# Minibinder variants against a DUF4031 domain-containing protein

The target is a DUF4031 domain-containing protein from Actinomycetes.

Target sequence: MAILLDAARWPAHDTLWAHLVSDTSLEELHAFARRVGLPERSFDLDHYDVPEERRAALIAAGAVPVGARELVERLRDSGLRVKGRDRESERARRRLSPGAGPH

Starting binder: SKKEKLEKIMKIAEKHFKKANKLQQKILFLLLVLIADLDHGEDDEDHEDDLKEILKMVREMKKEGVEGAEEVEKMLEDILA

Co-folded model of the target and the binder:
Amino acid sequence: MAILLDAARWPAHDTLWAHLVSDTSLEELHAFARRVGLPERSFDLDHYDVPEERRAALIAAGAVPVGARELVERLRDSGLRVKGRDRESERARRRLSPGAGPH
Amino acid sequence: SKKEKLEKIMKIAEKHFKKANKLQQKILFLLLVLIADLDHGEDDEDHEDDLKEILKMVREMKKEGVEGAEEVEKMLEDILA
Repeated sequence: MAILLDAARWPAHDTLWAHLVSDTSLEELHAFARRVGLPERSFDLDHYDVPEERRAALIAAGAVPVGARELVERLRDSGLRVKGRDRESERARRRLSPGAGPH
Repeated sequence: SKKEKLEKIMKIAEKHFKKANKLQQKILFLLLVLIADLDHGEDDEDHEDDLKEILKMVREMKKEGVEGAEEVEKMLEDILA
């Protein structure tokens, strides 16, 4: 069971971005994110988008640094990846459901 | 091949989409996932929906005047044709 973090790969701007995933469950990923203070709006269905400034703190909190290809492979193998067909359905479901108000 | 076309799109996005930072990140992540699927011999219809999502983001970047977006749009349209 691991929380995985890739490297930010876009060197030419004020903010470099990386991806944070769990290879086990979204519950584990959300628990980790709450522990380190990542905002819920950084979550995109199967990963968190994280700025490079947080990298050292995330690793210190237990995230395992890996390359972007390995991160994607681990996300694939975990079964947590939300495929494009499911993304449209999942976003539509959230639009219909959050009329009840929780976030 | 489809994989080779996707790798070419990824290089254009890496080189030119830096000013659209958030969309660049999303596009590159999806491209890596699709390429990983192809490396494992998986080429199913779910890829079309991911490619359409990328195309939607690229069209938004084209509206913003991002260099390379029009070329990537045409390459994606060709793959989806």

All structures and effects here are computed, not measured, and come from a model that predicts and rates each interface.

## Trial 1: A36V

Binder A36, in helix 2, only grazes target V72, E73 and R76. The predicted effect of valine is positive, and the variant becomes the parent sequence. V36 rests against target R69, V72 and E73, while binder D39 gains a salt bridge to target R69. The larger nonpolar side chain probably fills space that alanine leaves open.

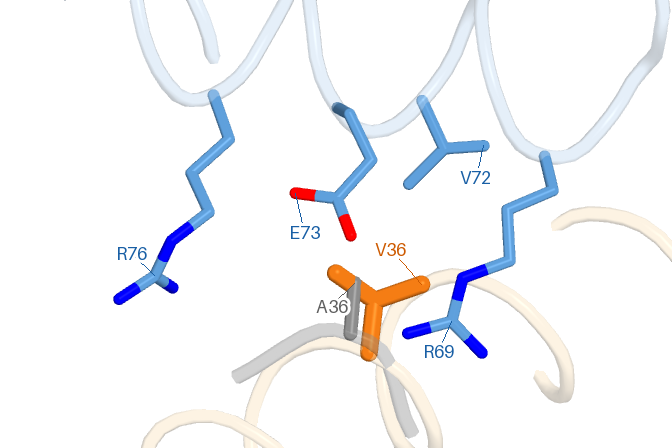
A36V beside target R69, V72, E73 and R76, with the old side chain gray, the new one orange and target residues blue. Only one of the repeated predictions is pictured each time, with dashes for its possible hydrogen bonds; some don't hold up in repeat predictions, and the text doesn't count them.

## Trial 2: F29S

Binder F29, in helix 2, nestles among target H19, H47, L71 and V72. Serine has a strongly negative predicted effect and is dropped. The binder moves, leaving S29 faintly touching target R9 and W10, and salt bridges break elsewhere. The ring likely anchors the helix in a pocket that serine cannot fill.

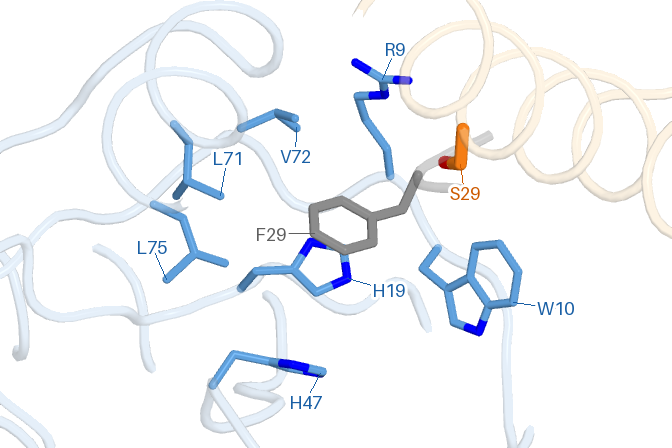
F29S with target H19, H47, L71 and V72.

## Trial 3: A20S and H40N

Binder loop residue A20 brushes target A12 and D14; H40, in helix 2, hydrogen-bonds to target E73 and leans on R76. The predicted effect is neutral, so the parent sequence stays. S20 makes backbone hydrogen bonds with target H13, while N40 hardly reaches E73. A gain and a loss may cancel.

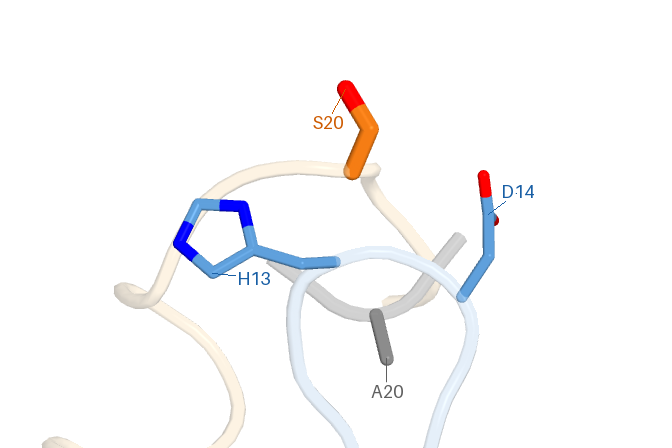
A20S near target H13 and D14, with the old binder overlaid on the new pose.

## Trial 4: N21D and D37Y

In binder helix 2, N21 lightly touches target W17, and D37 forms salt bridges with target R76 and R81. Together the swaps are predicted to be neutral, and neither is kept. D21 makes little contact, while Y37 lies against target R76, R81 and K83. That packing may offset the lost charge pairs.

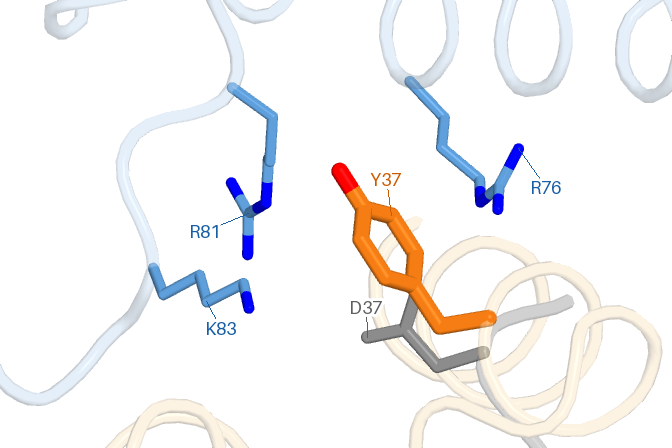
D37Y among target R76, R81 and K83.

## Trial 5: E42Q

Binder E42, in a loop, forms a salt bridge with target R76. Glutamine leaves the prediction essentially unchanged and is not adopted. Q42 hydrogen-bonds to the same arginine, suggesting that an uncharged polar partner is enough here.

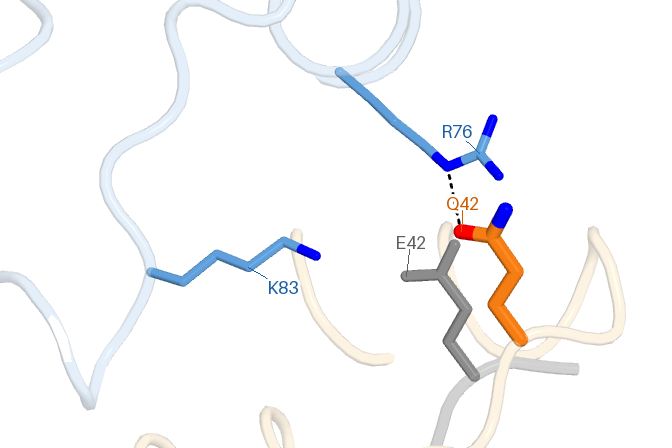
E42Q beside target R76 and K83.

## Trial 6: D49Y

Binder D49, in helix 3, sits against target G84 and R85. Tyrosine has a positive predicted effect and joins the parent sequence. It touches the same residues, and binder D46 gains hydrogen bonds to their backbone. The broad ring may cover this surface better than a short carboxylate.

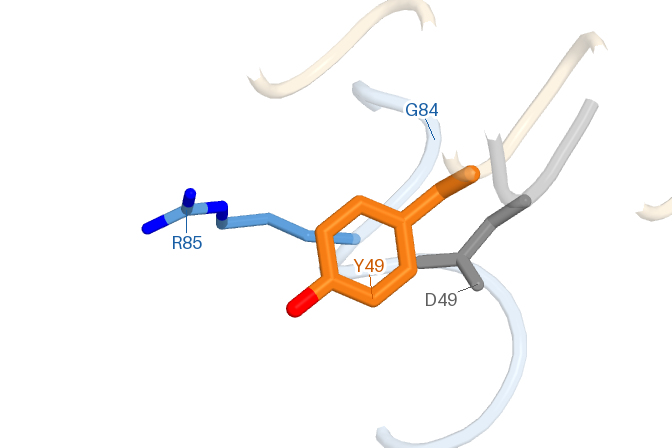
Binder D49Y against target G84 and R85.

## Trial 7: Q25W and D37E

Binder Q25, in helix 2, contacts target W17 and hydrogen-bonds to target D49; binder D37 pairs with target R76 and R81. With a neutral predicted effect, the parent sequence stands. W25 keeps those partners and adds target W10 and A12, while E37 pairs with target R81 and K83. Binder D46 loses its hydrogen bonds to the target backbone, perhaps offsetting the extra packing.

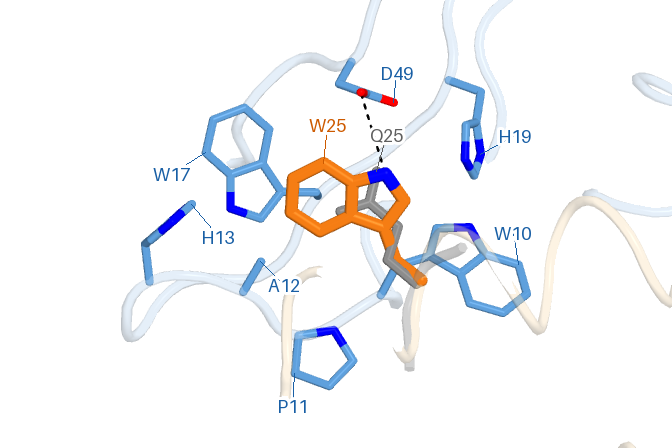
Q25W with target W10, A12, W17 and D49.

## Trial 8: N21P and Q25D

Binder N21 now has no lasting target contact, while Q25 meets target W17 and D49. The pair's predicted effect is positive, and both swaps carry forward. P21 touches target L16, and D25 keeps W17 and hydrogen-bonds to target H19, despite lying near the like charge of target D49. Proline may steady the start of helix 2, and aspartate may suit the histidine, but this trial cannot separate them.

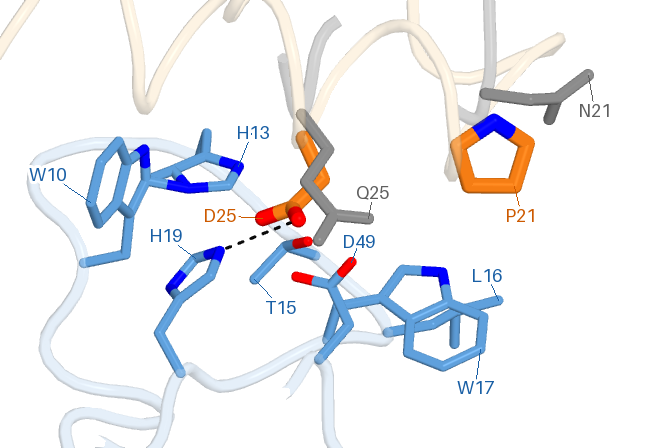
Q25D and N21P near target L16, W17, H19 and D49.

## Trial 9: F29N

Binder F29 occupies the pocket of target H19, H47, L71 and V72. For asparagine the predicted effect is negative, so F29 stays. N29 only skims H19, the binder repositions, and its D25 loses target W17 and H19. A small polar group again seems a poor substitute for the ring.

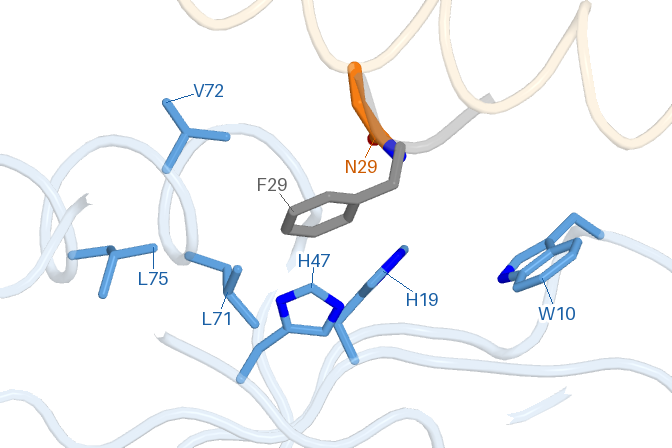
F29N with target H19, H47, L71 and V72.

## Trial 10: K22R and D50E

Binder K22, in helix 2, lies against target W17; D50, in helix 3, forms a salt bridge with target R87. The predicted effect is positive, and both enter the parent sequence. R22 keeps the W17 contact, while E50 hydrogen-bonds to the backbone of target G84 and rests along R87, as binder E53 now does. Longer reach may help at either position.

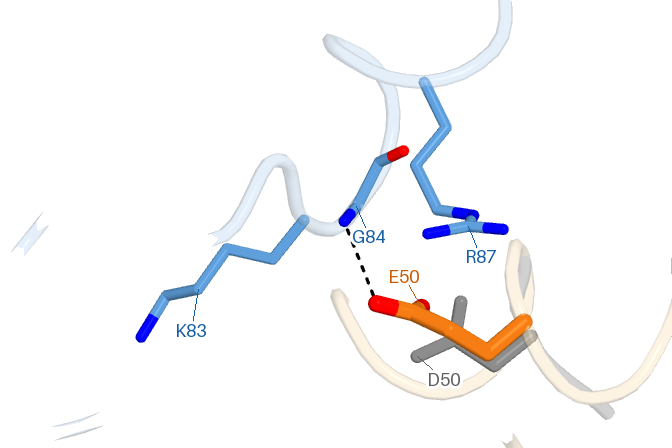
D50E beside target K83, G84 and R87.

## Trial 11: L30Q and L32W

In binder helix 2, L30 scarcely meets target R87, while L32 fits against target A68 and V72. These swaps have a strongly negative predicted effect and are discarded. Q30 has no steady partner, W32 lies on target R69, and the displaced binder loses contacts with target W17 and D44. Tryptophan may be too bulky, or glutamine may weaken the binder's own packing.

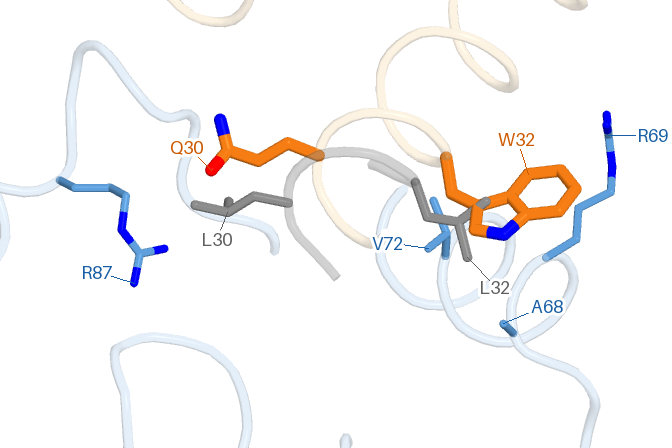
L32W and L30Q with target A68, R69, V72 and R87.

## Trial 12: L32P

Binder L32 contacts target A68 and V72 from the middle of helix 2. Proline's predicted effect is strongly negative, and leucine stays. The binder cannot be placed reliably, so new contacts are unknown. Proline lacks the backbone hydrogen that a mid-helix residue donates, and probably disrupts the helix.

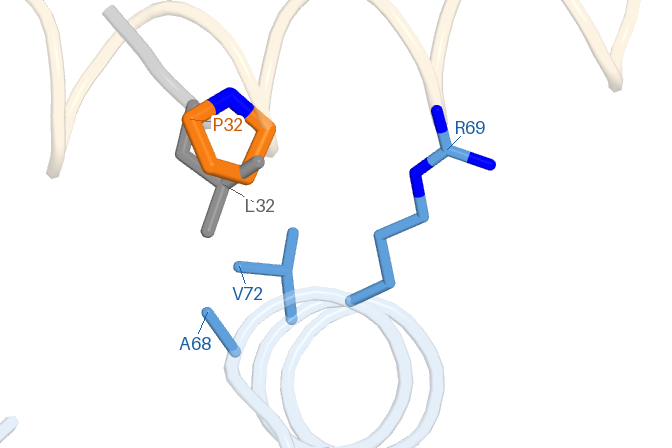
L32P near target A68, R69 and V72.

## Trial 13: D39I and E53D

Binder D39, in helix 2, pairs with target R69, and E53, in helix 3, with target R87 and R91. The predicted effect is large and negative; neither swap is kept. No dependable complex emerges. Isoleucine removes a charge and aspartate shortens another's reach, so either could break salt bridges.

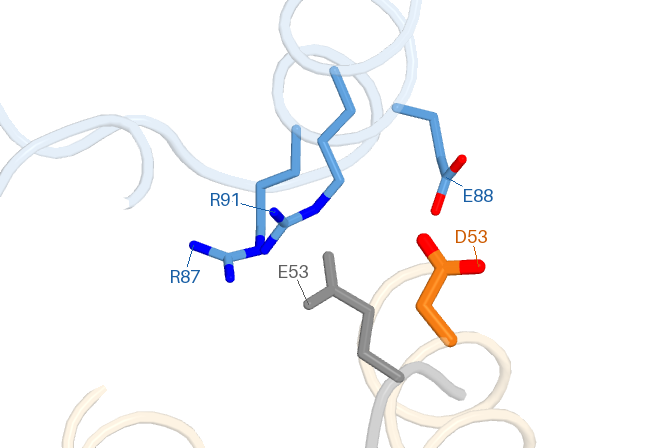
E53D near target R87 and R91, with the variant overlaid on the earlier pose.

## Trial 14: D25S and F29I

Binder D25 contacts target W17 and H19, and F29 sits among target H19, H47, L71 and V72. A strongly negative predicted effect leaves the parent sequence in place. The binder slides, and both new residues settle on target W10. Given the other F29 variants, losing the ring is the likelier cause, though D25S may contribute.

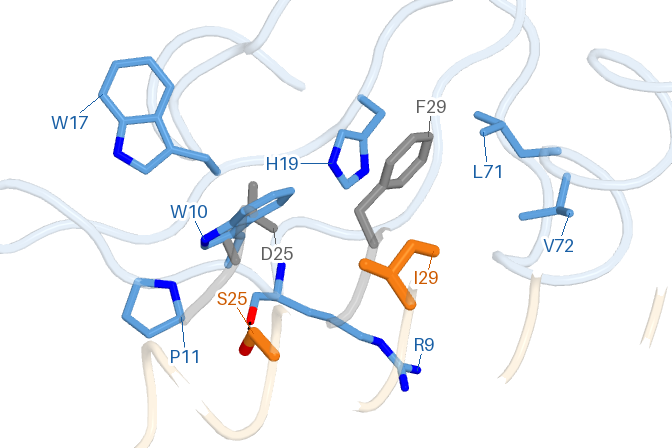
F29I and D25S with target W10, W17, H19, L71 and V72.

## Trial 15: D37Y

Binder D37 bridges target R76 and R81. Tyrosine alone has a strongly negative predicted effect and is rejected. The binder's placement is too uncertain to read contacts from. Lost salt bridges cannot be the whole explanation, since this swap is neutral alongside N21D in trial 4; its cost apparently depends on the surrounding sequence.

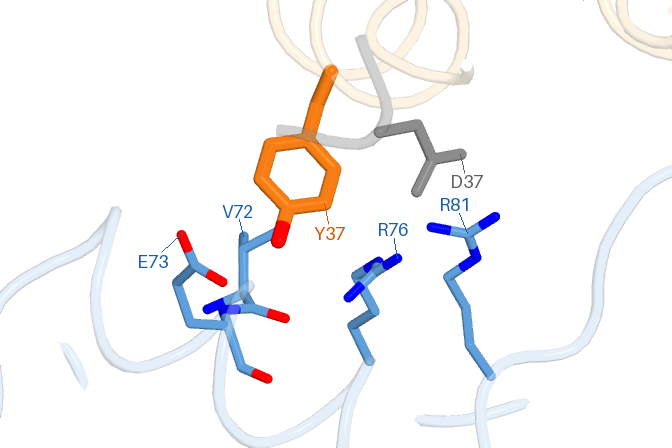
D37Y near target R76 and R81, with the variant overlaid on the earlier pose.

## Trial 16: V33D and H40E

In binder helix 2, V33 touches target V72 and R81, and H40 hydrogen-bonds to target E73 and R76. The predicted effect is strongly negative, so both are retained. Both acids form salt bridges with target R76, and D33 also with R81, but the binder moves and E40 approaches target D77. Lost nonpolar packing and charge repulsion may outweigh the new pairs.

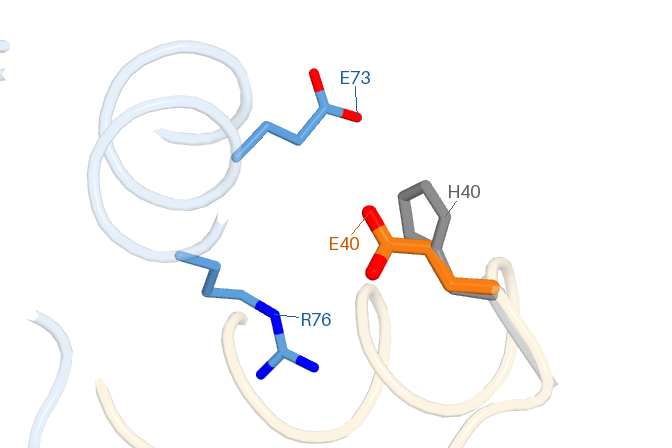
H40E beside target E73 and R76.

## Trial 17: P21I

Binder P21 now only brushes target W17. Isoleucine gives a negative predicted effect, and proline remains. I21 makes marginal contact with target L16 and W17, so local contacts explain little. Proline's value may lie in shaping the backbone where helix 2 begins.

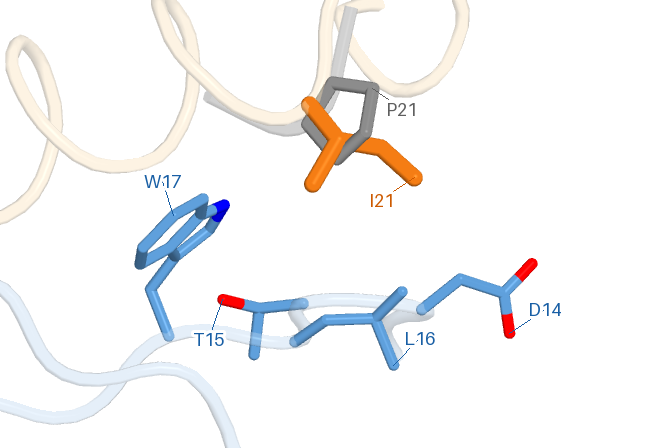
P21I near target L16 and W17.

## Trial 18: R22K and D25S

Binder R22 and D25 both touch target W17, and D25 hydrogen-bonds to target H19. The predicted effect is negative, and the parent sequence holds. K22 and S25 preserve these contacts, and the like-charge pairing with target D49 disappears, so nearby contacts do not account for the decline. Farther away, binder H40 loses its hydrogen bond to target R76.

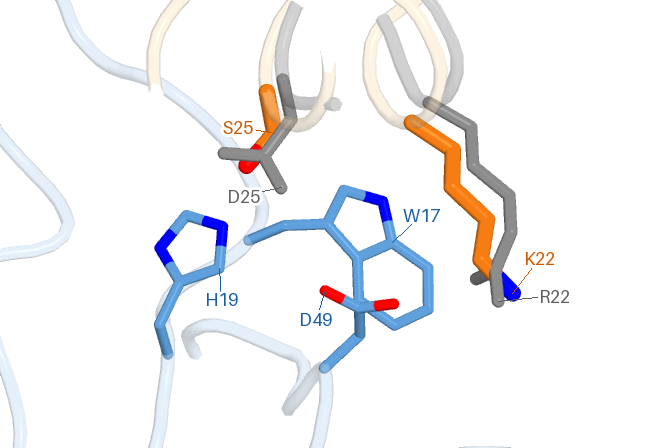
D25S and R22K with target W17, H19 and D49.

## What the predictions favor

The best design comes from trial 10 and carries N21P, K22R, Q25D, A36V, D49Y and D50E. Their combined predicted effect against the start is strongly positive, and the interface is modelled with confidence.

Final binder: SKKEKLEKIMKIAEKHFKKAPRLQDKILFLLLVLIVDLDHGEDDEDHEYELKEILKMVREMKKEGVEGAEEVEKMLEDILA

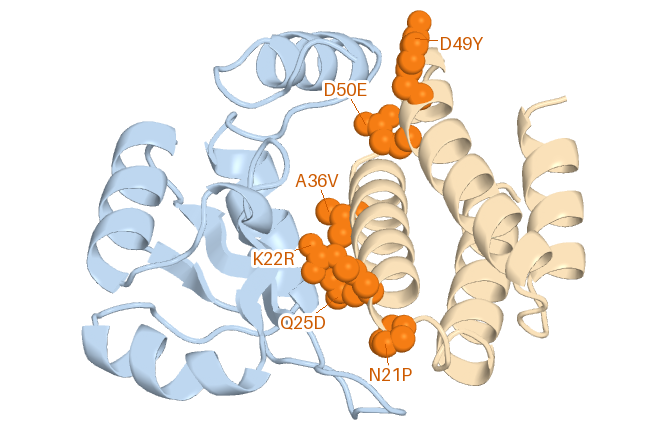
The final complex, with the target pale blue, the binder pale orange and side chains that differ from the start as orange spheres.

The predictions favor a nonpolar face on binder helix 2: phenylalanine at 29 for the pocket of target H19, H47, L71 and V72, with L32, V33 and V36 gathered around target V72.

Beside that face, they favor acids opposite arginines: binder D37 for target R76 and R81, binder D39 for R69, and binder E53 for R87 and R91, though D39 and E53 are tested only together. Binder H40 meets target E73 and R76, and position 42 accepts glutamate or glutamine. Tyrosine at binder 49 suits target G84 and R85, and proline is preferred to isoleucine at binder 21. Binder R22 and D25, against target W17, and E50, by target G84, are supported only through paired swaps.

The predictions disfavor replacing the binder's F29 ring, putting proline mid-helix and, in the final sequence, tyrosine at 37. Paired swaps also cast doubt on bulk at 32 and acids at 33 and 40. New contacts seem to count for little when the binder has to leave its position to make them.